# Shaping a nanobody against anthranilate 1,2-dioxygenase

The surface this nanobody covers in the models lies on the small subunit of a Vibrio anthranilate 1,2-dioxygenase. It spans helices and neighbouring loops, mixing charged, polar and hydrophobic side chains.

Target sequence: MSVESIRQFLYKKSLLCDQKKWDEYIELFDENSEFHIPQWESELVHTTDPKAQMSLLYYSDRSGLEDRVFRIRTDKSAACKPLPRTMHEITNVIAEQDEHGNYKVTNNWVTHYHRFEVSDYFYGRSEYTLKPVDDDWKILRKFSVLLNDKVNHVLDFYHV

Starting nanobody: QVQLQESGGGLVQAGGSLRLSCAASGNTSRIYNLGWYRQAPGKEREFVAAIFKDGSTHYADSVKGRFTISRDNAKNTVYLQMNSLKPEDTAVYYCASIRQKYWGQGTQVTVSS

Folding the sequences together gives this model.
Amino acid sequence: MSVESIRQFLYKKSLLCDQKKWDEYIELFDENSEFHIPQWESELVHTTDPKAQMSLLYYSDRSGLEDRVFRIRTDKSAACKPLPRTMHEITNVIAEQDEHGNYKVTNNWVTHYHRFEVSDYFYGRSEYTLKPVDDDWKILRKFSVLLNDKVNHVLDFYHV
Amino acid sequence: QVQLQESGGGLVQAGGSLRLSCAASGNTSRIYNLGWYRQAPGKEREFVAAIFKDGSTHYADSVKGRFTISRDNAKNTVYLQMNSLKPEDTAVYYCASIRQKYWGQGTQVTVSS
């Protein structure tokens, strides 16, 4: 398994999300995967423990992502409709194999989005734990720190 | 492998009540978000109610206030309490995962006038 394989996986993840291919996007995650975007408490400190501290977004397993996609497909809420057009940029991928044969992967990201004639972006860094599965990968954990955390609207999984 | 088995269907007079059960077995760690769907003869299958891992619920407009979905995690069972039944509720009721990957065989509910 190579760093290029990991880069291609992250590109695929971003493309599936941007194309709103939700079922294929969900399948990239292990059933027990954690999805976590911590909250900043001060200029230099963000939260770390989702059980004891606030998070911008936290799913303790894949069912949270499944629930959110269901609500996107069925909910008439103005916050869900229309969904923004997005483009995720992935850079600075660094990967190290851990003692269990999984990979700890870090990267920088920028997500550009457009909704209601307004274009804007979020950016930050992510840490993944990837499990090798045959010639591909599954996400065991996605931990994404949002660096421009002054959010003018509701943050969702597809912004990160 | 997940199996979903419905029970509790039957014949009931209008205004009556029924409680449907959906028992999940197999690799149930993959089945947290379950729902009920129904199909009347000659009509498309339609959404009825859903319950999510966090206990939150969602209902089709046609059943709000009359139907209640609930879960017993110890038994891996989801229930649909159907009150104030109408002839229009006559259908085969299916339990399914929210992503509609797993489906039960269905249970018939018939509401007579």
């Amino acid at each position: 398994m190579s760093v290029e394989s990991i880069r291609q996986f992250l590109y695929k993840k971003s493309l599936l999300c941007d194309q709103k291919k939700w079922d294929e996007y969900i399948e990239l995650f292990d059933e027990n995967s954690e999805f976590h975007i911590p909250q900043w408490e001060s200029e230099l400190v963000h939260t770390t423990d989702p059980k004891a501290q606030m998070s911008l977004l936290y799913y303790s397993d894949r069912s949270g992502l499944e629930d959110r996609v269901f609500r996107i497909r069925t909910d008439k809420s103005a916050a869900c409709k229309p969904l923004p057009r997005t483009m995720h940029e992935i850079t600075n991928v660094i990967a190290e194999q851990d003692e269990h044969g999984n990979y700890k992967v870090t990267n920088n990201w920028v997500t550009h989005y457009h909704r209601f004639e307004v274009s804007d972006y979020f950016y930050g860094r992510s840490e993944y734990t990837l499990k090798p599965v045959d010639d591909d990968w599954k996400i065991l954990r996605k931990f994404s720190v949002l660096l421009n955390d002054k959010v003018n609207h509701v943050l969702d999984f597809y912004h990160v | 492998q997940v199996q979903l088995q419905e029970s509790g269907g039957g014949l009931v007079q209008a205004g009556g009540s029924l409680r449907l059960s959906c028992a999940a077995s197999g690799n149930t760690s993959r089945i947290y978000n379950l729902g009920w769907y129904r199909q009347a003869p000659g009509k498309e299958r339609e959404f009825v109610a859903a319950i999510f891992k966090d206990g939150s619920t969602h209902y089709a407009d046609s059943v709000k206030g009359r139907f209640t979905i609930s879960r017993d995690n110890a038994k891996n069972t989801v229930y649909l309490q159907m009150n104030s039944l109408k002839p229009e509720d006559t259908a085969v009721y299916y339990c399914a995962s929210i992503r509609q990957k797993y489906w039960g065989q269905g249970t018939q509910v018939t509401v007579s006038s």

Every structure here, and every gain or loss in binding, is estimated by computation rather than measured. Residues are numbered sequentially along each chain, not by an antibody scheme. Each step makes substitutions in the template, the best nanobody so far, and is judged against it.

## Step 1: N33K and H58F

The starting nanobody has no reliable placement on the target, so its contacts are unknown. What follows from N33K in CDR1 and H58F in CDR2?

Prediction: Predicted binding is weaker. Adding a positive charge and a more hydrophobic ring leaves the placement uncertain, and neither is kept.

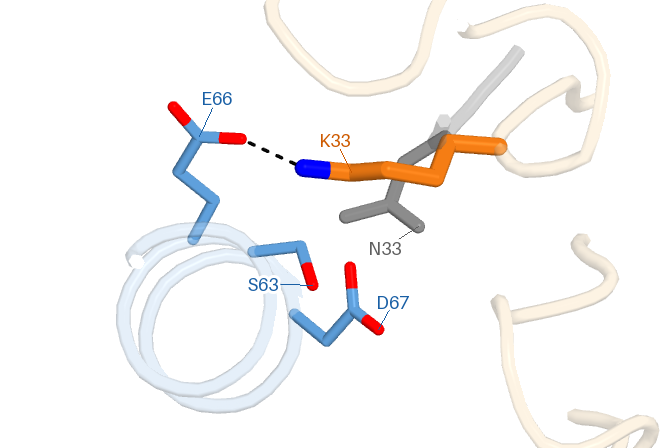
N33K near target S63, E66 and D67, with the old side chain gray, the new one orange and target residues blue. The close-ups each come from a single predicted structure, whose polar contacts are dashed; the text goes by what most predictions agree on, which may be fewer bonds.

## Step 2: N33G and K53G

What happens when N33G and K53G remove an amide from CDR1 and a positive charge from CDR2?

Prediction: The pair is predicted to be harmful and is dropped. Glycines may loosen the loops, but there is no dependable interface to confirm this.

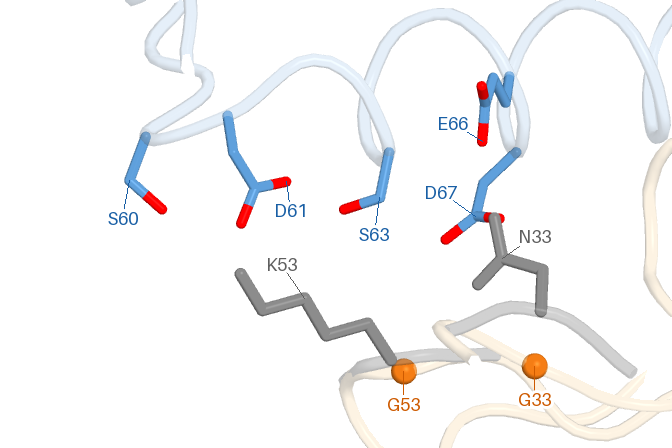
N33G and K53G with target D61, S63 and E66.

## Step 3: Y32D, I98Y and R99I

Y32D puts an acid in CDR1, while I98Y and R99I make CDR3 more aromatic and less positive. How does the combination fare?

Prediction: This is a poorer predicted binder, still without a settled position, so no contact explains the result. The template stays.

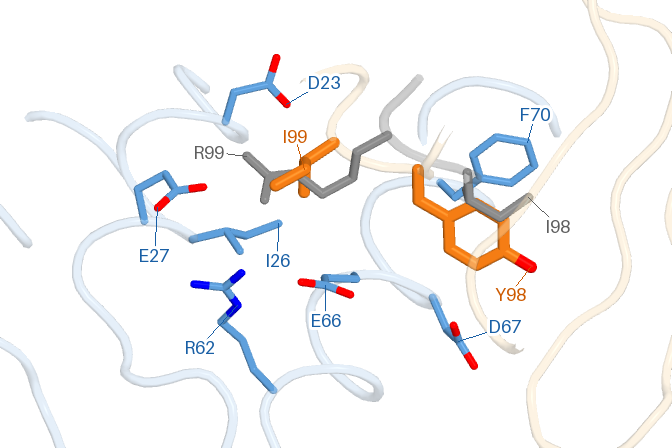
I98Y and R99I with target D23, I26, E66 and F70.

## Step 4: F52Y, S56H and I98N

F52Y and S56H add a hydroxyl and a ring to CDR2, and I98N makes a CDR3 side chain polar. What is their effect?

Prediction: They are expected to reduce affinity and are discarded. The complex remains unresolved, leaving the cause open.

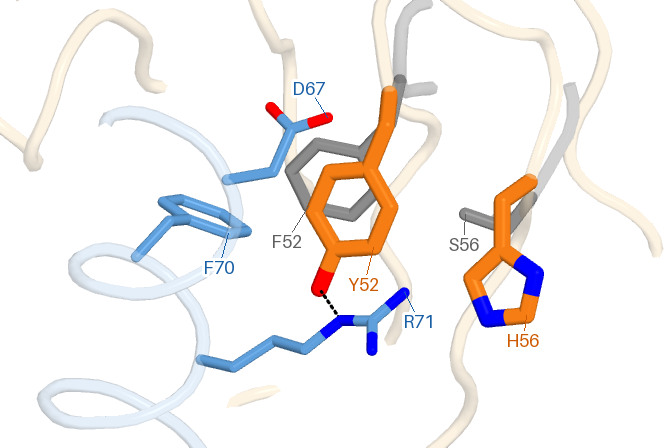
F52Y and S56H with target D67, F70 and R71.

## Step 5: R99G

What if R99G alone removes the long, positive side chain from CDR3?

Prediction: Predicted binding is reduced, and no clear binding mode emerges. Simply removing this arginine appears insufficient, and the starting design remains the template.

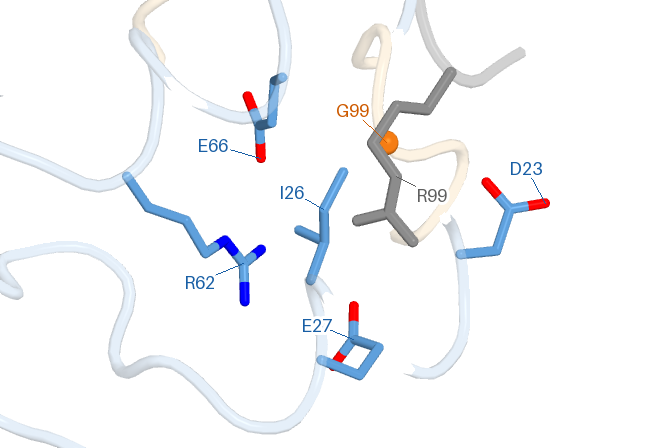
R99G with target D23, I26, R62 and E66.

## Step 6: R30G and R99M

How does the design respond when R30G removes a CDR1 arginine and R99M places a flexible, nonpolar side chain in CDR3?

Prediction: Predicted binding is much stronger, and the nanobody now takes a defined position. Binder M99 rests against target D23, I26 and E66, while binder G30 only grazes target E31 and N32. Methionine plausibly suits the isoleucine and the carbon portions of the acids, and glycine may relieve crowding. This step cannot separate their effects. Both enter the template.

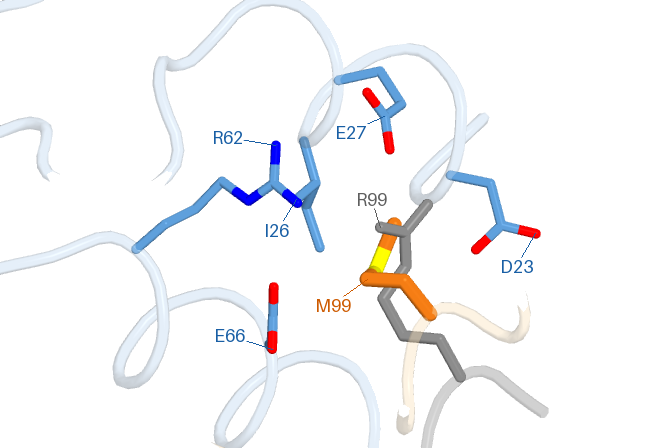
R99M with target D23, I26 and E66.

## Step 7: F52W

Binder F52 in CDR2 lies against target D67 and F70. What does the larger ring of F52W do?

Prediction: Predicted binding is far weaker, and the placement becomes unreliable. The space probably fits a phenyl ring better than a bulky indole. F52 stays.

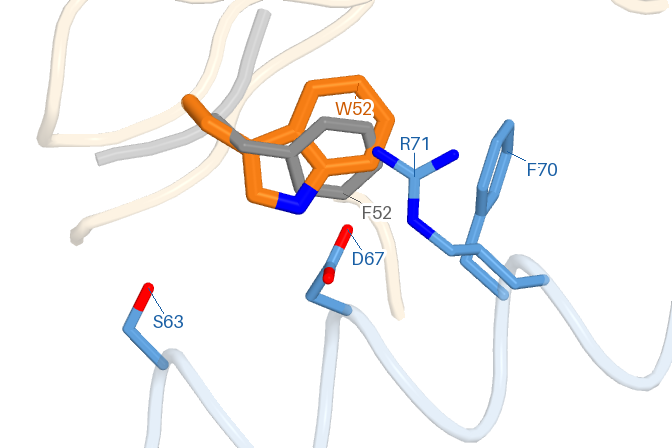
F52W with target D67, F70 and R71.

## Step 8: F52Y, K53R and Y102L

Binder F52 meets target D67 and F70. Binder K53 touches target S63 and forms a salt bridge with D61, and Y102 in CDR3 brushes target E31. What comes of F52Y, K53R and Y102L?

Prediction: The set is predicted to be very harmful and is rejected. No trustworthy contacts remain. Two substitutions are conservative, yet any of the three could be responsible.

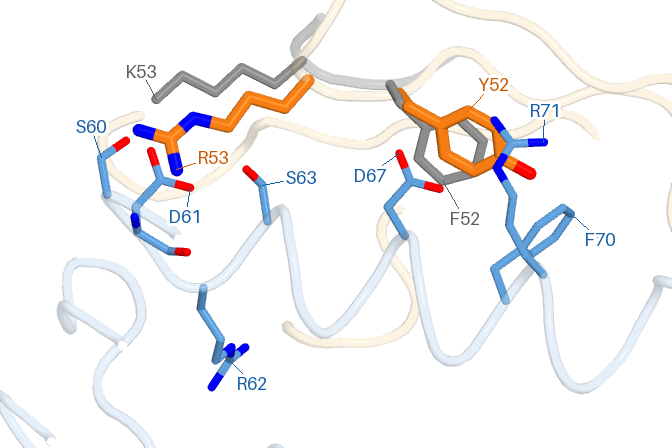
F52Y and K53R, laid onto the template's pose, with target D61, S63, D67 and F70.

## Step 9: F52I and M99Y

Binder F52 contacts target D67 and F70, and binder M99 contacts target D23, I26 and E66. What if F52I removes one ring while M99Y introduces another?

Prediction: The variant is a much poorer predicted binder, with no defined placement. Isoleucine may lack the flat face needed at 52, or tyrosine may be too bulky at 99. Neither is kept.

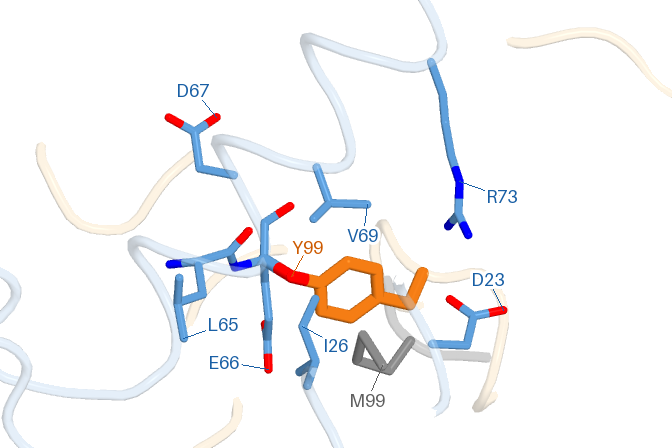
M99Y with target D23, I26, E66 and V69.

## Step 10: N33D

Binder N33 sits against target S63, hydrogen bonding to its backbone and to target E66. How does N33D, similar in shape but negative, compare?

Prediction: It is expected to reduce affinity sharply, and the modelled interface loses definition. Aspartate lacks the amide's hydrogen bond donor and probably repels target E66. N33 is retained.

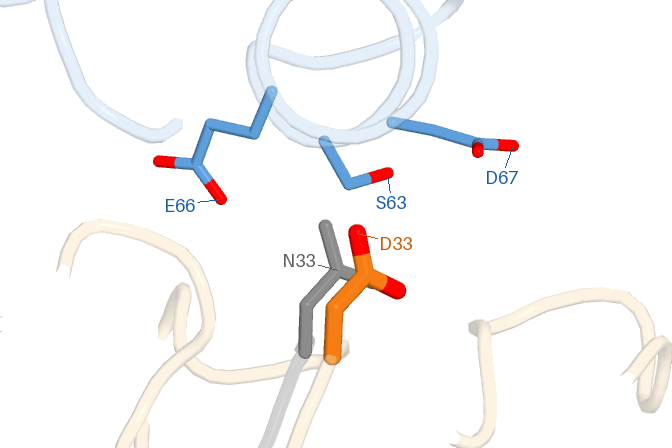
N33D with target S63, E66 and D67.

## Step 11: M99R

Binder M99 lies across target D23, I26 and E66. What happens when M99R restores the original arginine?

Prediction: Predicted binding is weaker, so M99 stays. Arginine touches target I26, E27 and E66, hydrogen bonds to the D23 backbone and forms a salt bridge with E27. However, it approaches the positive target R62, and binder N33 loses its close fit against target S63. These costs may outweigh the new bonds.

This variant differs from the start only by R30G, yet has a defined position, suggesting that G30 contributes to the gain in step 6.

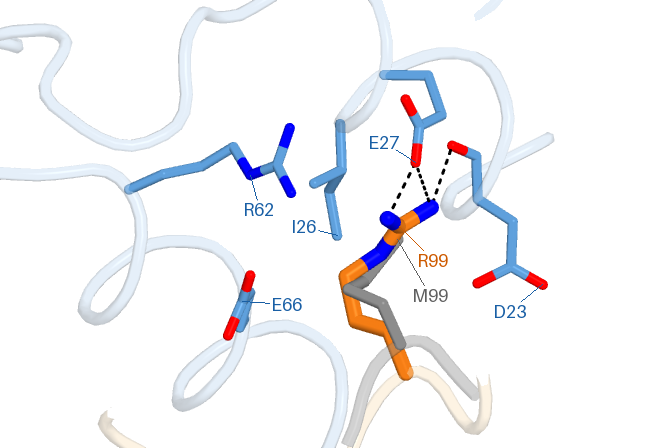
M99R with target D23, E27, R62 and E66.

## Step 12: Y32H, N33R and I98T

Binder Y32 hydrogen bonds to target N32 and leans on D61 and S63. Binder N33 bonds to target S63 and E66, and binder I98 touches target F70. How do Y32H, N33R and I98T fare?

Prediction: Predicted binding is greatly reduced, with no credible placement, and the template stands. Arginine may overfill position 33, or threonine may cover target F70 poorly, but neither effect is isolated.

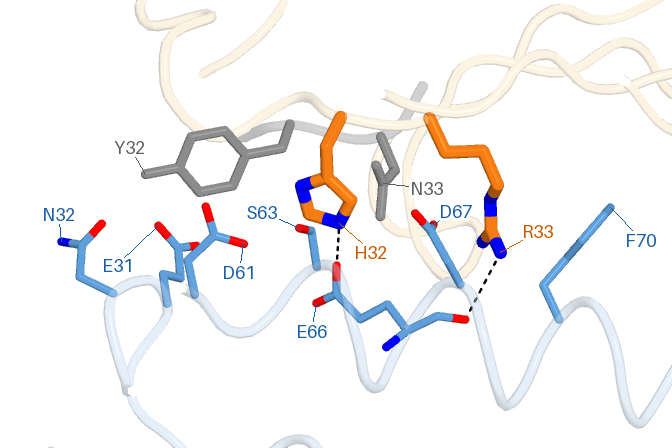
Y32H and N33R with target N32, D61, S63 and E66.

## Step 13: Y32D, F52Y and M99S

Binder Y32 contacts target N32, D61 and S63, binder F52 meets target D67 and F70, and binder M99 covers the patch around target I26. What do Y32D, F52Y and M99S produce?

Prediction: The result is a far poorer predicted binder whose contacts cannot be assigned. Aspartate could repel target D61, serine could leave I26 uncovered, and the new hydroxyl at 52 might crowd the interface. All are discarded.

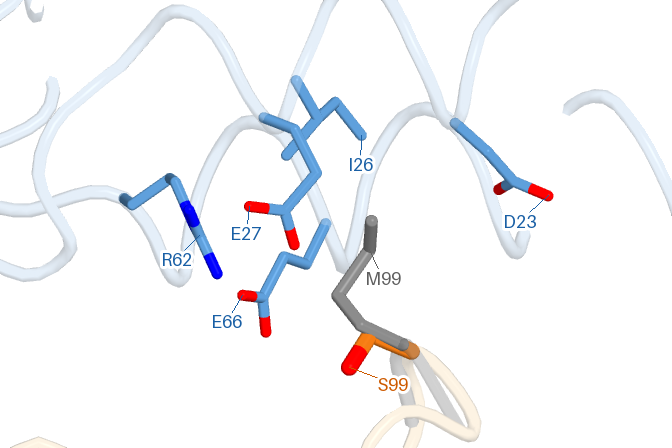
M99S, laid onto the template's pose, with target D23, I26 and E66.

## Step 14: Y32R, K53H and H58Y

Binder Y32 and K53 both touch target D61 and S63, with K53 supplying a salt bridge, and binder H58 rests on target F70. What is the effect of Y32R, K53H and H58Y?

Prediction: Together they are predicted to be harmful and are not adopted. Binder R32 keeps the hydrogen bond to target N32 and forms a salt bridge with D61, while binder Y58 hydrogen bonds to target D67 and R71. But binder H53 touches only target S63, and binder S56 loses its bond to target R71. Those losses, especially the lysine's salt bridge, may outweigh the gains.

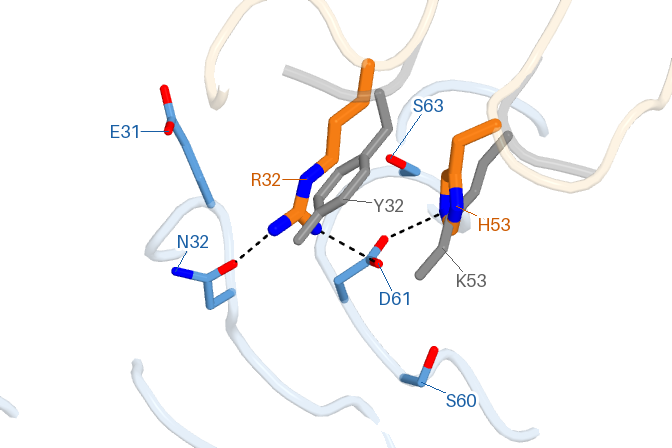
Y32R and K53H with target N32, D61 and S63.

## Step 15: Y32R, H58Y and Q100K

Binder Y32 contacts target N32, D61 and S63, binder H58 touches target F70, and Q100 in CDR3 has no consistent partner. What follows from Y32R, H58Y and Q100K?

Prediction: Predicted binding is greatly improved, and all three join the template. Binder R32 forms a salt bridge with target D61 and hydrogen bonds to target N32 and the E31 backbone. Binder Y58 lies against target F70 and R71, hydrogen bonding to the latter. Binder S29 and G30 gain bonds to target E31, and binder M99 reaches target E27.

Comparison with step 14 suggests that R32 works best alongside K53. However, K100 also differs, and although it makes no lasting contact, its charge may suit this acidic surface.

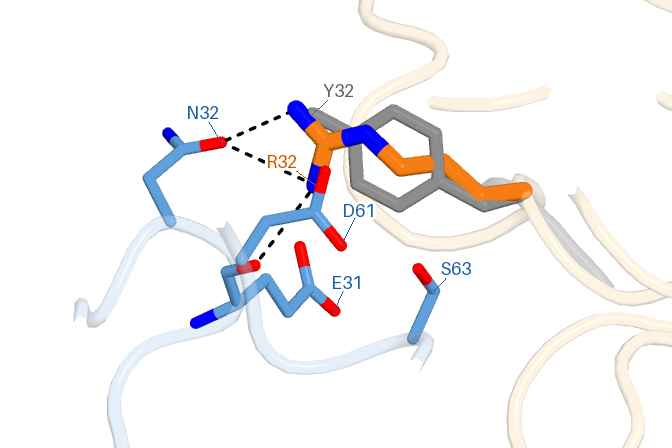
Y32R with target E31, N32, D61 and S63.

## Step 16: A50V

Binder A50 in CDR2 only just reaches target F70. What do the two extra methyl groups of A50V do?

Prediction: The substitution is expected to enhance affinity and is kept. Valine sits against target F70, probably filling a gap beside the ring. Binder F52, Y58 and I98 gain contact with target R71, T74 and E66, respectively, although Y58 loses both its contact and its hydrogen bond with R71.

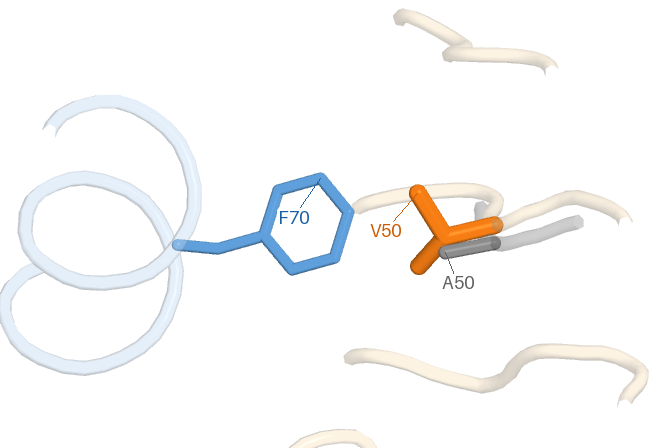
A50V with target F70.

## The final design

The best predicted binder carries R30G, Y32R, A50V, H58Y, R99M and Q100K. Its predicted binding is far stronger than that of the start, and its interface is modelled with confidence.

Final sequence: QVQLQESGGGLVQAGGSLRLSCAASGNTSGIRNLGWYRQAPGKEREFVAVIFKDGSTYYADSVKGRFTISRDNAKNTVYLQMNSLKPEDTAVYYCASIMKKYWGQGTQVTVSS

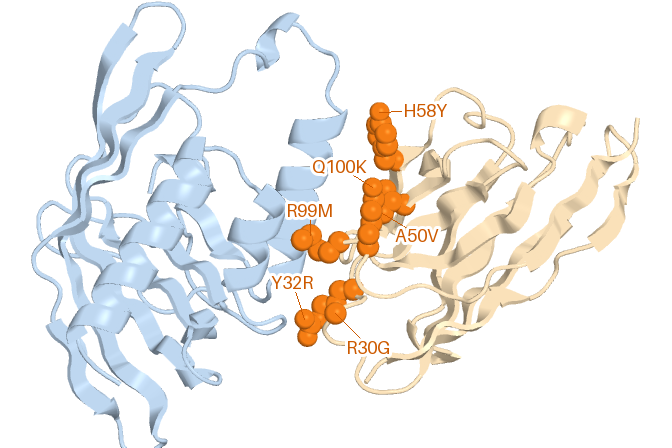
The final complex, with the target pale blue, the binder pale orange and side chains that differ from the start as orange spheres.

## What this target wants from a binder

The predictions favor a hydrophobic cradle around target F70, built from binder F47 in the framework together with V50, F52, Y58 and I98. Size matters: valine outperforms alanine at 50, whereas phenylalanine outperforms tryptophan at 52. Beside target I26, flexible, nonpolar methionine is the preferred residue among those tried at binder position 99.

At target D61, the favored design offers two positive side chains, R32 and K53. It also has a compact, neutral hydrogen bond donor, N33, facing target S63 and E66, and a glycine at 30 whose backbone bonds to target E31.

The predictions argue against an acid at binder position 33, extra bulk at 52 and arginine at 99, close to target R62. More tentatively, since the evidence comes from combined substitutions, they discourage giving up binder K53 or making I98 polar.